User: The target is holo-[acyl-carrier-protein] synthase: MEHNFLKSFQTVVGLGVDLLEVSRLKKKIQRHGENFLNRVFTEKEQSYCREKLNCYGHYASRFCAKEAFVKALGWGISNRCSWLDIEVFHDEKGRPNLNISEKVYTYLPWSRITTHLSISDEKHYACATVILLVPLEYL

The starting binder is: NETDEDRHRRWIARQKIKLFRAAATVYEGKGFPDEAARLREIAERIEASDDFDEIDALVEEGRSIVRAVYAAN

Backbone model:
Amino acid sequence: MEHNFLKSFQTVVGLGVDLLEVSRLKKKIQRHGENFLNRVFTEKEQSYCREKLNCYGHYASRFCAKEAFVKALGWGISNRCSWLDIEVFHDEKGRPNLNISEKVYTYLPWSRITTHLSISDEKHYACATVILLVPLEYL
Amino acid sequence: NETDEDRHRRWIARQKIKLFRAAATVYEGKGFPDEAARLREIAERIEASDDFDEIDALVEEGRSIVRAVYAAN
Repeated sequence: MEHNFLKSFQTVVGLGVDLLEVSRLKKKIQRHGENFLNRVFTEKEQSYCREKLNCYGHYASRFCAKEAFVKALGWGISNRCSWLDIEVFHDEKGRPNLNISEKVYTYLPWSRITTHLSISDEKHYACATVILLVPLEYL
Repeated sequence: NETDEDRHRRWIARQKIKLFRAAATVYEGKGFPDEAARLREIAERIEASDDFDEIDALVEEGRSIVRAVYAAN
């Protein structure tokens, strides 16, 4: 088996953290309803959160994850990367992860990124951390 | 006056600098010291340049080196 040493190296290109008071997001959801939810969360995310007893905590953690992602790039939410371009999902082991739209990749200098997401939420606060890695075999 | 598009192009250039420097460190340890030196020089020239045409050419030069090392290994 031929081994290319470049495939075993990845470098960190970004780190982002976001912390949010759940009540602030809850107030926005209650004031603006579906208009706010549809602007910020995908249908899959809304279906997931709606089924939870603490739905506002789950909405808040997804909001945090999206903010942490754009912060890790050194960006903010914009036309290059809107709320709906970032989708939080759970993998087969139940771990949270990110799907990033193809539009965002048109603005990146990398053909592939690896994301690591960690989410924590409780009654009053939600927090998310995102680390971005890029393989050296980029092009 | 720096536009949003110019800020974004500078951000892209900064990411390429980071990757070329990371690749150079790996190449030194793997028997590609000439390629490592060239990538570091390219990164320094990108960092010092205010000319996007020059930056784009330097980025393509660095990418060519990376592809050549990948193909050789």

All structures and binding changes here are computed predictions, not measurements.

What happens with the binder edits D4M and A22M? In helix 1, D4 forms a salt bridge with target R80, and A22 rests against target T11.

Expert: The pair is predicted to be harmful, so the starting design stays. No reliable binding arrangement emerges. Losing the charge pairing may matter, but neither edit is tested alone.

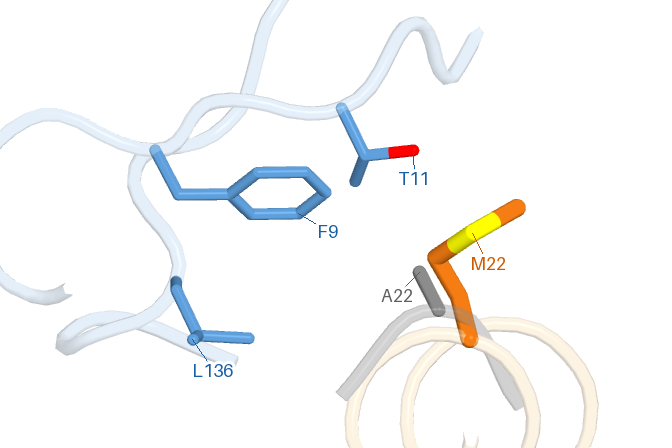
A22M near target F9, T11 and L136, with the old side chain gray, the new one orange and target residues blue. In every panel, a dashed line is a polar contact in that particular model; the text follows the consensus of the predictions, so the two can differ.

User: What about D4Q with K16I? Binder D4 pairs with target R80, while K16, also in helix 1, hydrogen-bonds to the target's P109 backbone.

Expert: This variant is predicted to be very harmful, and its placement is uncertain. Glutamine lacks the charge and isoleucine's side chain cannot hydrogen-bond, so either loss could contribute.

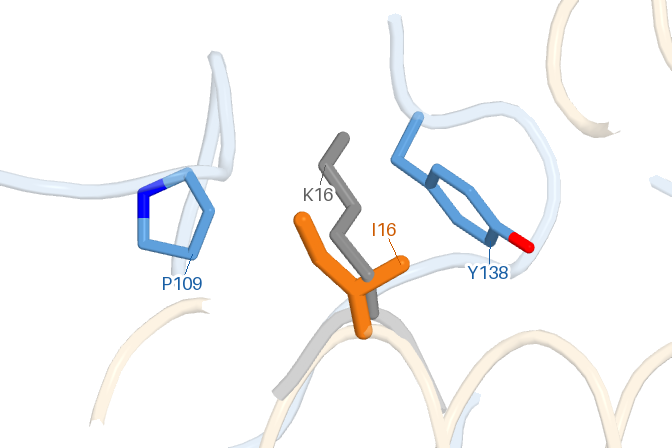
K16I overlaid on the earlier design's pose, near target P109 and Y138.

User: And E5W with K30M? In helix 1, E5 forms a salt bridge with target R80, and K30 lies against target F5 and F9.

Expert: Together they are predicted to be harmful. With no dependable model of the complex, removing an acid near target R80 is only a possible cause.

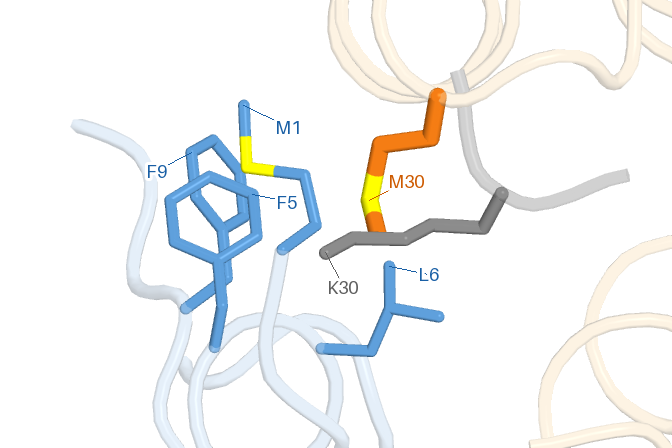
K30M beside target M1, F5, L6 and F9.

User: Binder H8, in helix 1, nestles against target W75, R80 and Y107 and hydrogen-bonds to the Y107 backbone. What does H8V do?

Expert: On its own, it is predicted to be very harmful, leaving no trustworthy pose. Valine probably cannot replace a ring that offers both flat packing and a hydrogen bond.

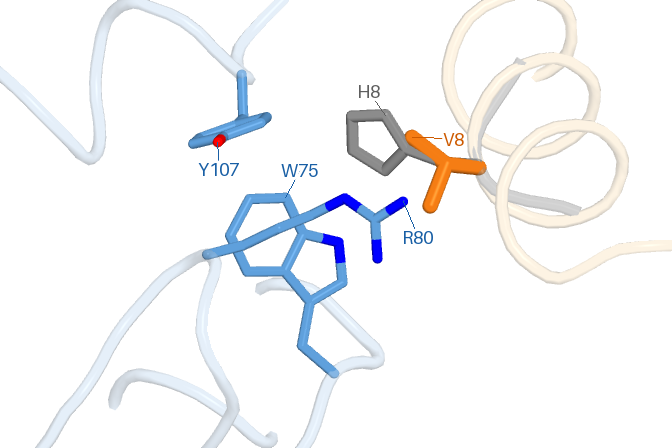
H8V overlaid on the earlier design's pose, near target W75, R80 and Y107.

User: How about H8K with L19N? Binder H8 occupies that same site, and L19, further along the helix, touches target W110 and V134.

Expert: The combination is predicted to be very harmful, and the binder has no clear placement. Lysine may repel target R80, and asparagine may suit the hydrophobic patch poorly, but their effects cannot be separated.

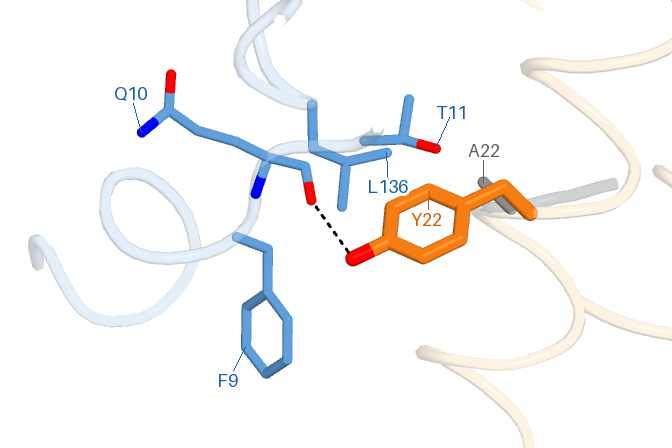
A22Y near target F9, Q10, T11 and L136.

User: Taking the variant that precedes H8K with L19N, what about A22Y with N73W? Binder A22 touches target T11, and N73, at the binder's tail, touches target F5.

Expert: These edits are predicted to be harmless but bring no gain, so the start remains the best design so far. Y22 hydrogen-bonds to the target's Q10 backbone and meets Q10, T11 and L136, while W73 covers target F5 and L6. Binder F32 loses target F5 and binder Y70 loses target N4, perhaps cancelling the benefit.

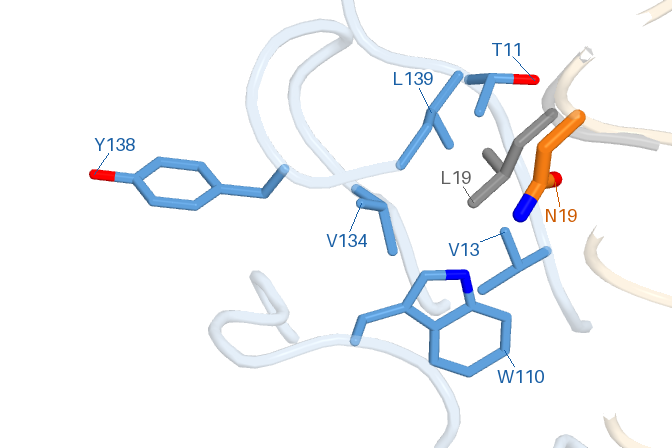
L19N among target T11, V13, W110, V134, Y138 and L139.

User: What about A23I with Y70E? In helix 1, A23 grazes target L136. In helix 3, Y70 touches target N4, L6, K7 and E137, and its backbone hydrogen-bonds to N4.

Expert: This pair is predicted to be helpful and gives the best design so far. I23 reaches target L6, L136 and L139, while E70 hydrogen-bonds to the target's F5 backbone and touches F5 and L6. Filling the space among the leucines plausibly helps, though either edit could be responsible.

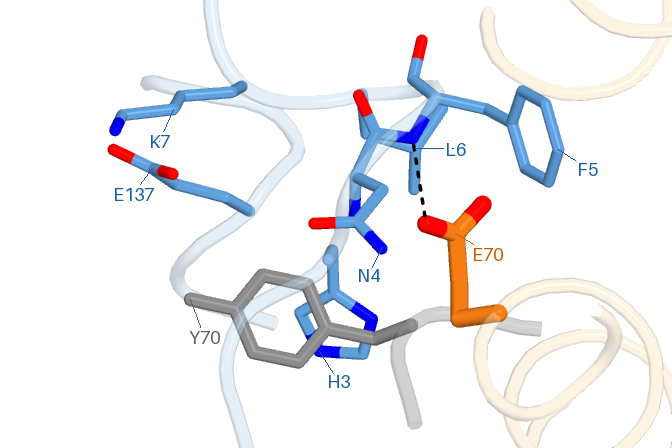
Y70E near target H3, N4, F5, L6, K7 and E137.

User: With binder E70 now against target F5 and L6, how does E70M fare?

Expert: It is predicted to be harmless, with no real change, so E70 stays. Methionine touches target N4 and gives up the hydrogen bond. New contacts from binder F20 to target L139, and from binder V26 and Y27 to target F5, may compensate.

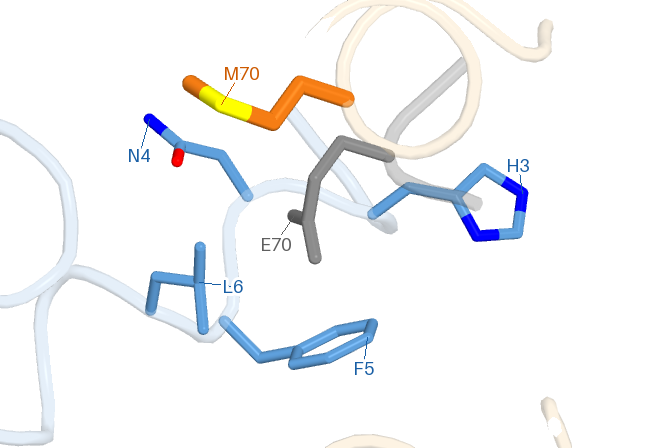
E70M beside target H3, N4, F5 and L6.

User: Binder Y27, in helix 1, leans on target L6. What about Y27I?

Expert: The edit is predicted to be helpful and is carried forward. I27 only brushes target F5 and L6, so its own contacts do not explain the gain. A smaller side chain may let the helix settle differently: binder K18 gains a hydrogen bond to the target's V13 backbone, while binder K16 loses its bond to target P109.

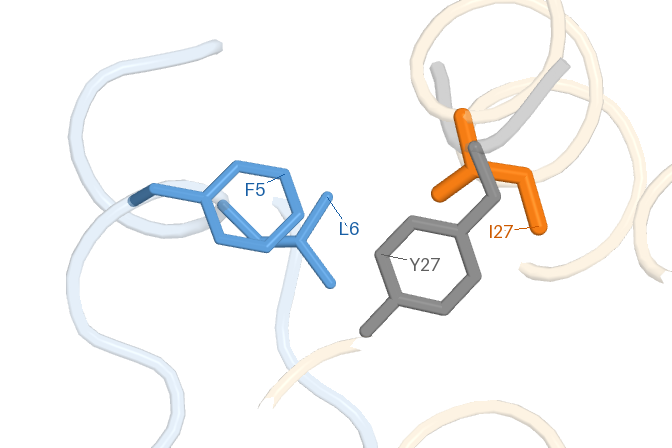
Y27I next to target F5 and L6.

User: Binder H8 still sits against target W75, R80 and Y107. What does H8M do?

Expert: Methionine here is predicted to be very harmful, and no convincing complex forms in the model. Flexible hydrophobic bulk seems a poor substitute for histidine's polar ring.

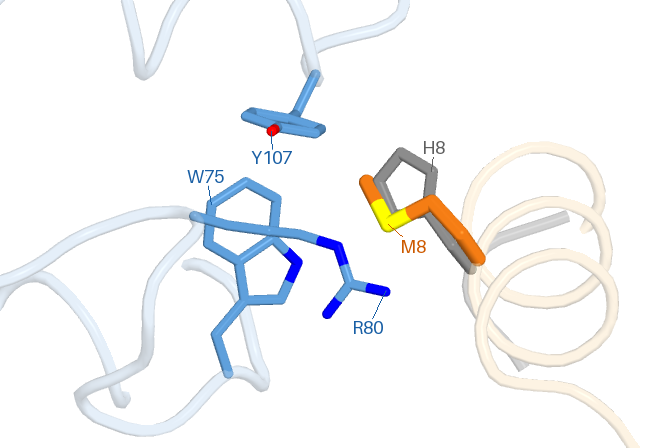
H8M among target W75, R80 and Y107.

User: And H8L at that site, together with V69W? Binder V69, in helix 3, lightly touches target F5.

Expert: The variant is predicted to be very harmful, with its pose unresolved. The other H8 edits suggest that losing histidine is enough, although the bulky tryptophan could contribute.

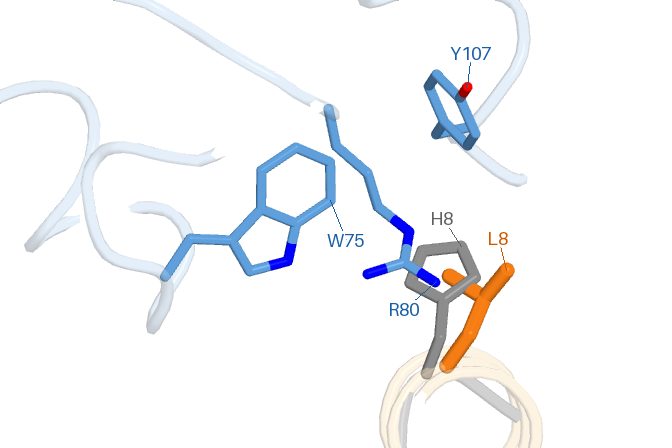
H8L overlaid on the earlier design's pose, near target W75, R80 and Y107.

User: What about E70I? In the best design so far, E70 touches target H3, F5 and L6 and hydrogen-bonds to the target's N4 backbone.

Expert: It is predicted to be very harmful. I70 retains only target L6, binder K18 loses its hydrogen bond, and binder A22 leaves target T11 and L136. Since methionine is tolerated in an earlier design, isoleucine's branched shape may matter more than the lost charge.

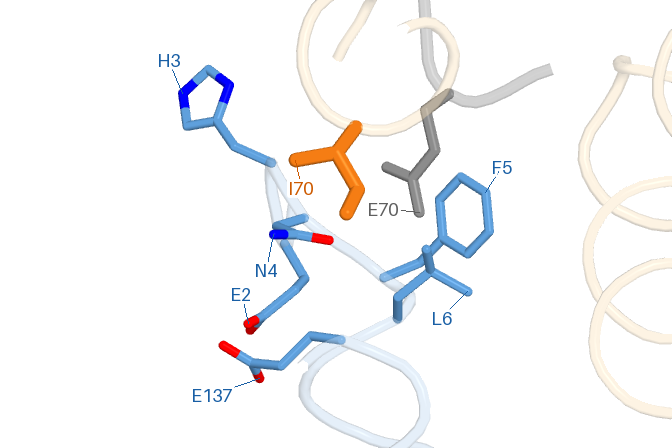
E70I near target E2, H3, N4, F5, L6 and E137.

User: Binder F20, in helix 1, has no consistent contact with the target. How does F20A fare?

Expert: This edit is predicted to be helpful and joins the best design so far. A20 merely skims target L139, but binder K16 now touches L139 and hydrogen-bonds to the target's Y138 backbone, and binder L19 meets target T11. Removing the ring probably makes room for the target's tail.

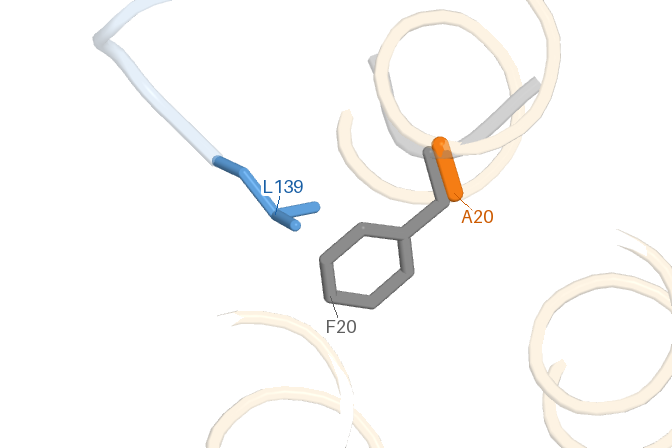
F20A beside target L139.

User: What does H8I do, given binder H8's contacts with target W75, R80 and Y107?

Expert: Isoleucine is predicted to be very harmful. It touches only target R80, and binder D4 loses its salt bridge to that residue. Histidine therefore appears to support the neighbouring interaction as well as making its own.

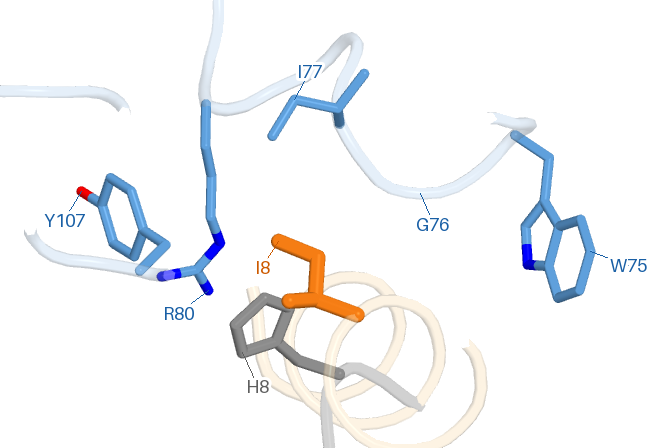
H8I among target W75, G76, I77, R80 and Y107.

User: Binder Q15, in helix 1, lies against target P109 and W110. What about Q15I?

Expert: That swap is predicted to be harmful. I15 keeps target W110 but trades P109 for V13. Binder W11 also loses target P109, and binder K18 loses its hydrogen bond to target V13, suggesting that the branched side chain disturbs its neighbours' fit.

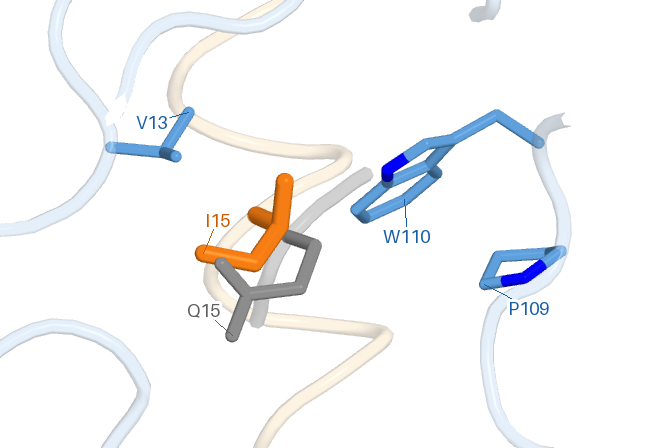
Q15I near target V13, P109 and W110.

User: And K16R with A20R? Binder K16 bonds to the target's Y138 backbone and touches L139, which binder A20 grazes.

Expert: The two are predicted to be very harmful, and the binder cannot be placed reliably. Large arginines may crowd the target's tail, consistent with F20A, but neither edit is isolated.

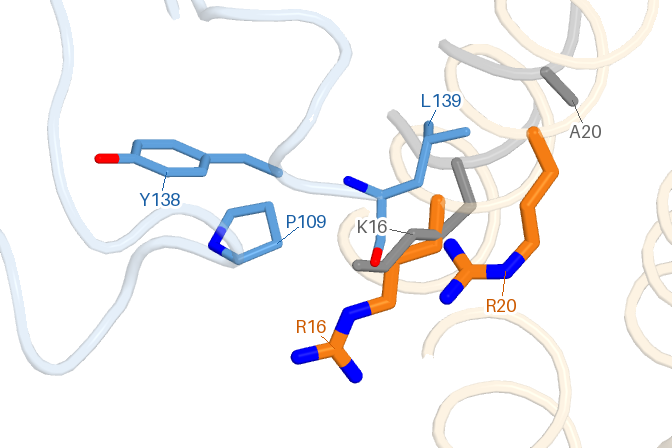
K16R and A20R near target P109, Y138 and L139.

User: The binder's terminal N73 rests on target F5. What does N73I change?

Expert: Very little: it is predicted to be harmless, and N73 is retained. Isoleucine also touches target F5, while binder E70 loses its packing against target N4. This chain end seems tolerant of different side chains.

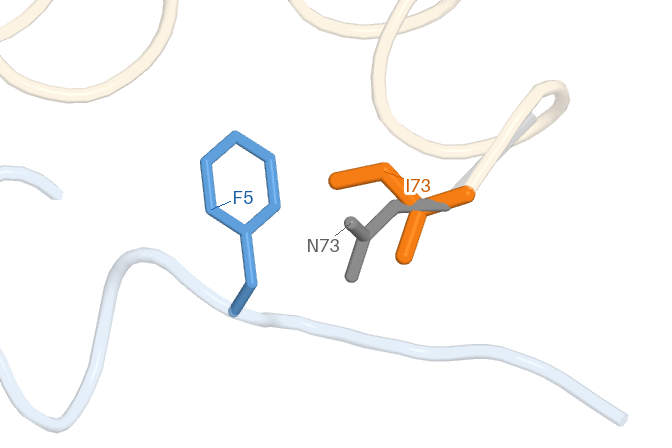
N73I beside target F5.

User: How about D4N with A22M? Binder D4 pairs with target R80, and binder A22 touches target T11 and L136.

Expert: This combination is predicted to be harmful. The new asparagine scarcely reaches target R80, M22 keeps only target L136, and binder L19 loses target T11. Either the missing charge or the added bulk could be the cause.

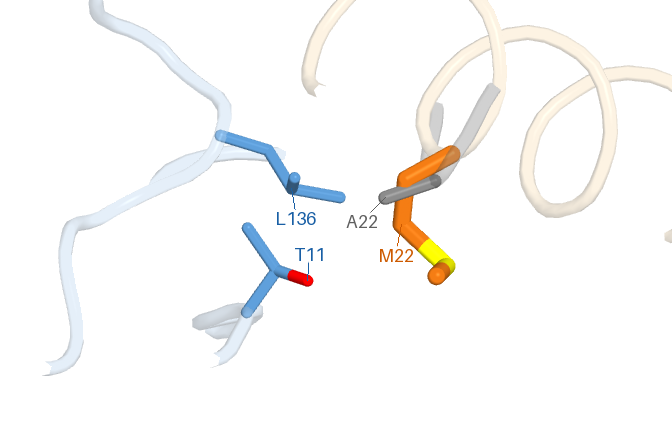
A22M near target T11 and L136.

User: And H8I with K16F? Binder H8 contacts target W75, R80 and Y107, while binder K16 holds target Y138 and L139.

Expert: The pair is predicted to be very harmful and yields no credible pose. H8I is already very harmful alone, so the part played by K16F is unclear.

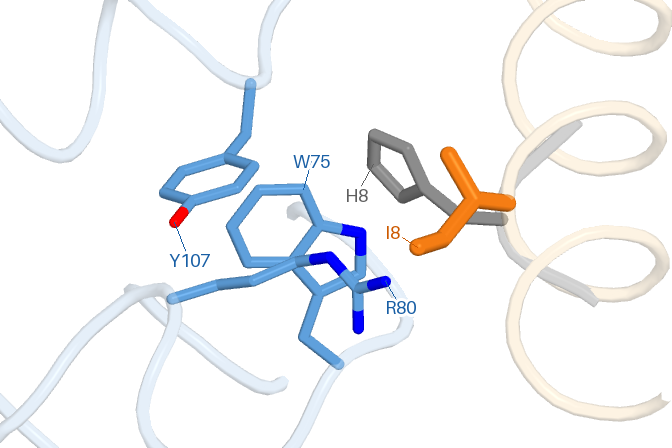
H8I overlaid on the earlier design's pose, near target W75, R80 and Y107.

User: Which design comes out best overall?

Expert: The one carrying F20A, A23I, Y27I and Y70E, which is predicted to bind far better than the start: NETDEDRHRRWIARQKIKLARAIATVIEGKGFPDEAARLREIAERIEASDDFDEIDALVEEGRSIVRAVEAAN

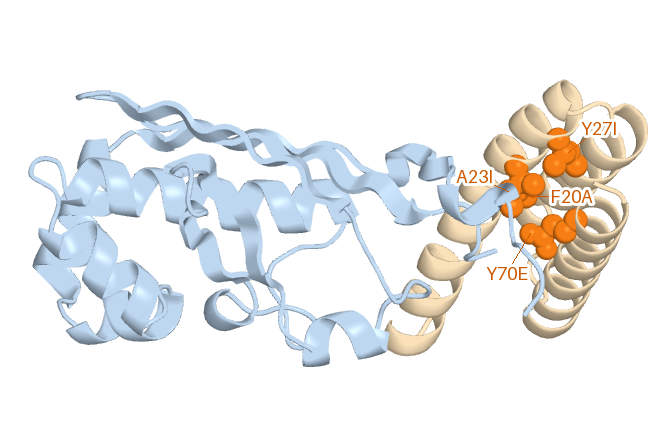
The final complex, with the target pale blue, the binder pale orange and side chains that differ from the start as orange spheres.

User: What does this target want from a binder?

Expert: The predictions most clearly favor histidine at binder position 8, against target W75, R80 and Y107. Nearby, they favor keeping Q15 against target P109 and W110, and probably an acid at position 4 for target R80, though that is never tested alone. Binder W11, never edited, lies among target L73, W75, L108, P109 and W110.

Further along helix 1, the modelled interface uses hydrophobic L19, A22, I23 and V26, with K16 and K18 hydrogen-bonding to the target backbone. The predictions favor a small residue at 20 and isoleucine over tyrosine at 27. Position 70 accepts glutamate or methionine, and 73 appears permissive. They disfavor replacing H8, putting isoleucine at 15 or 70 and, more tentatively, crowding the target's tail at Y138 and L139.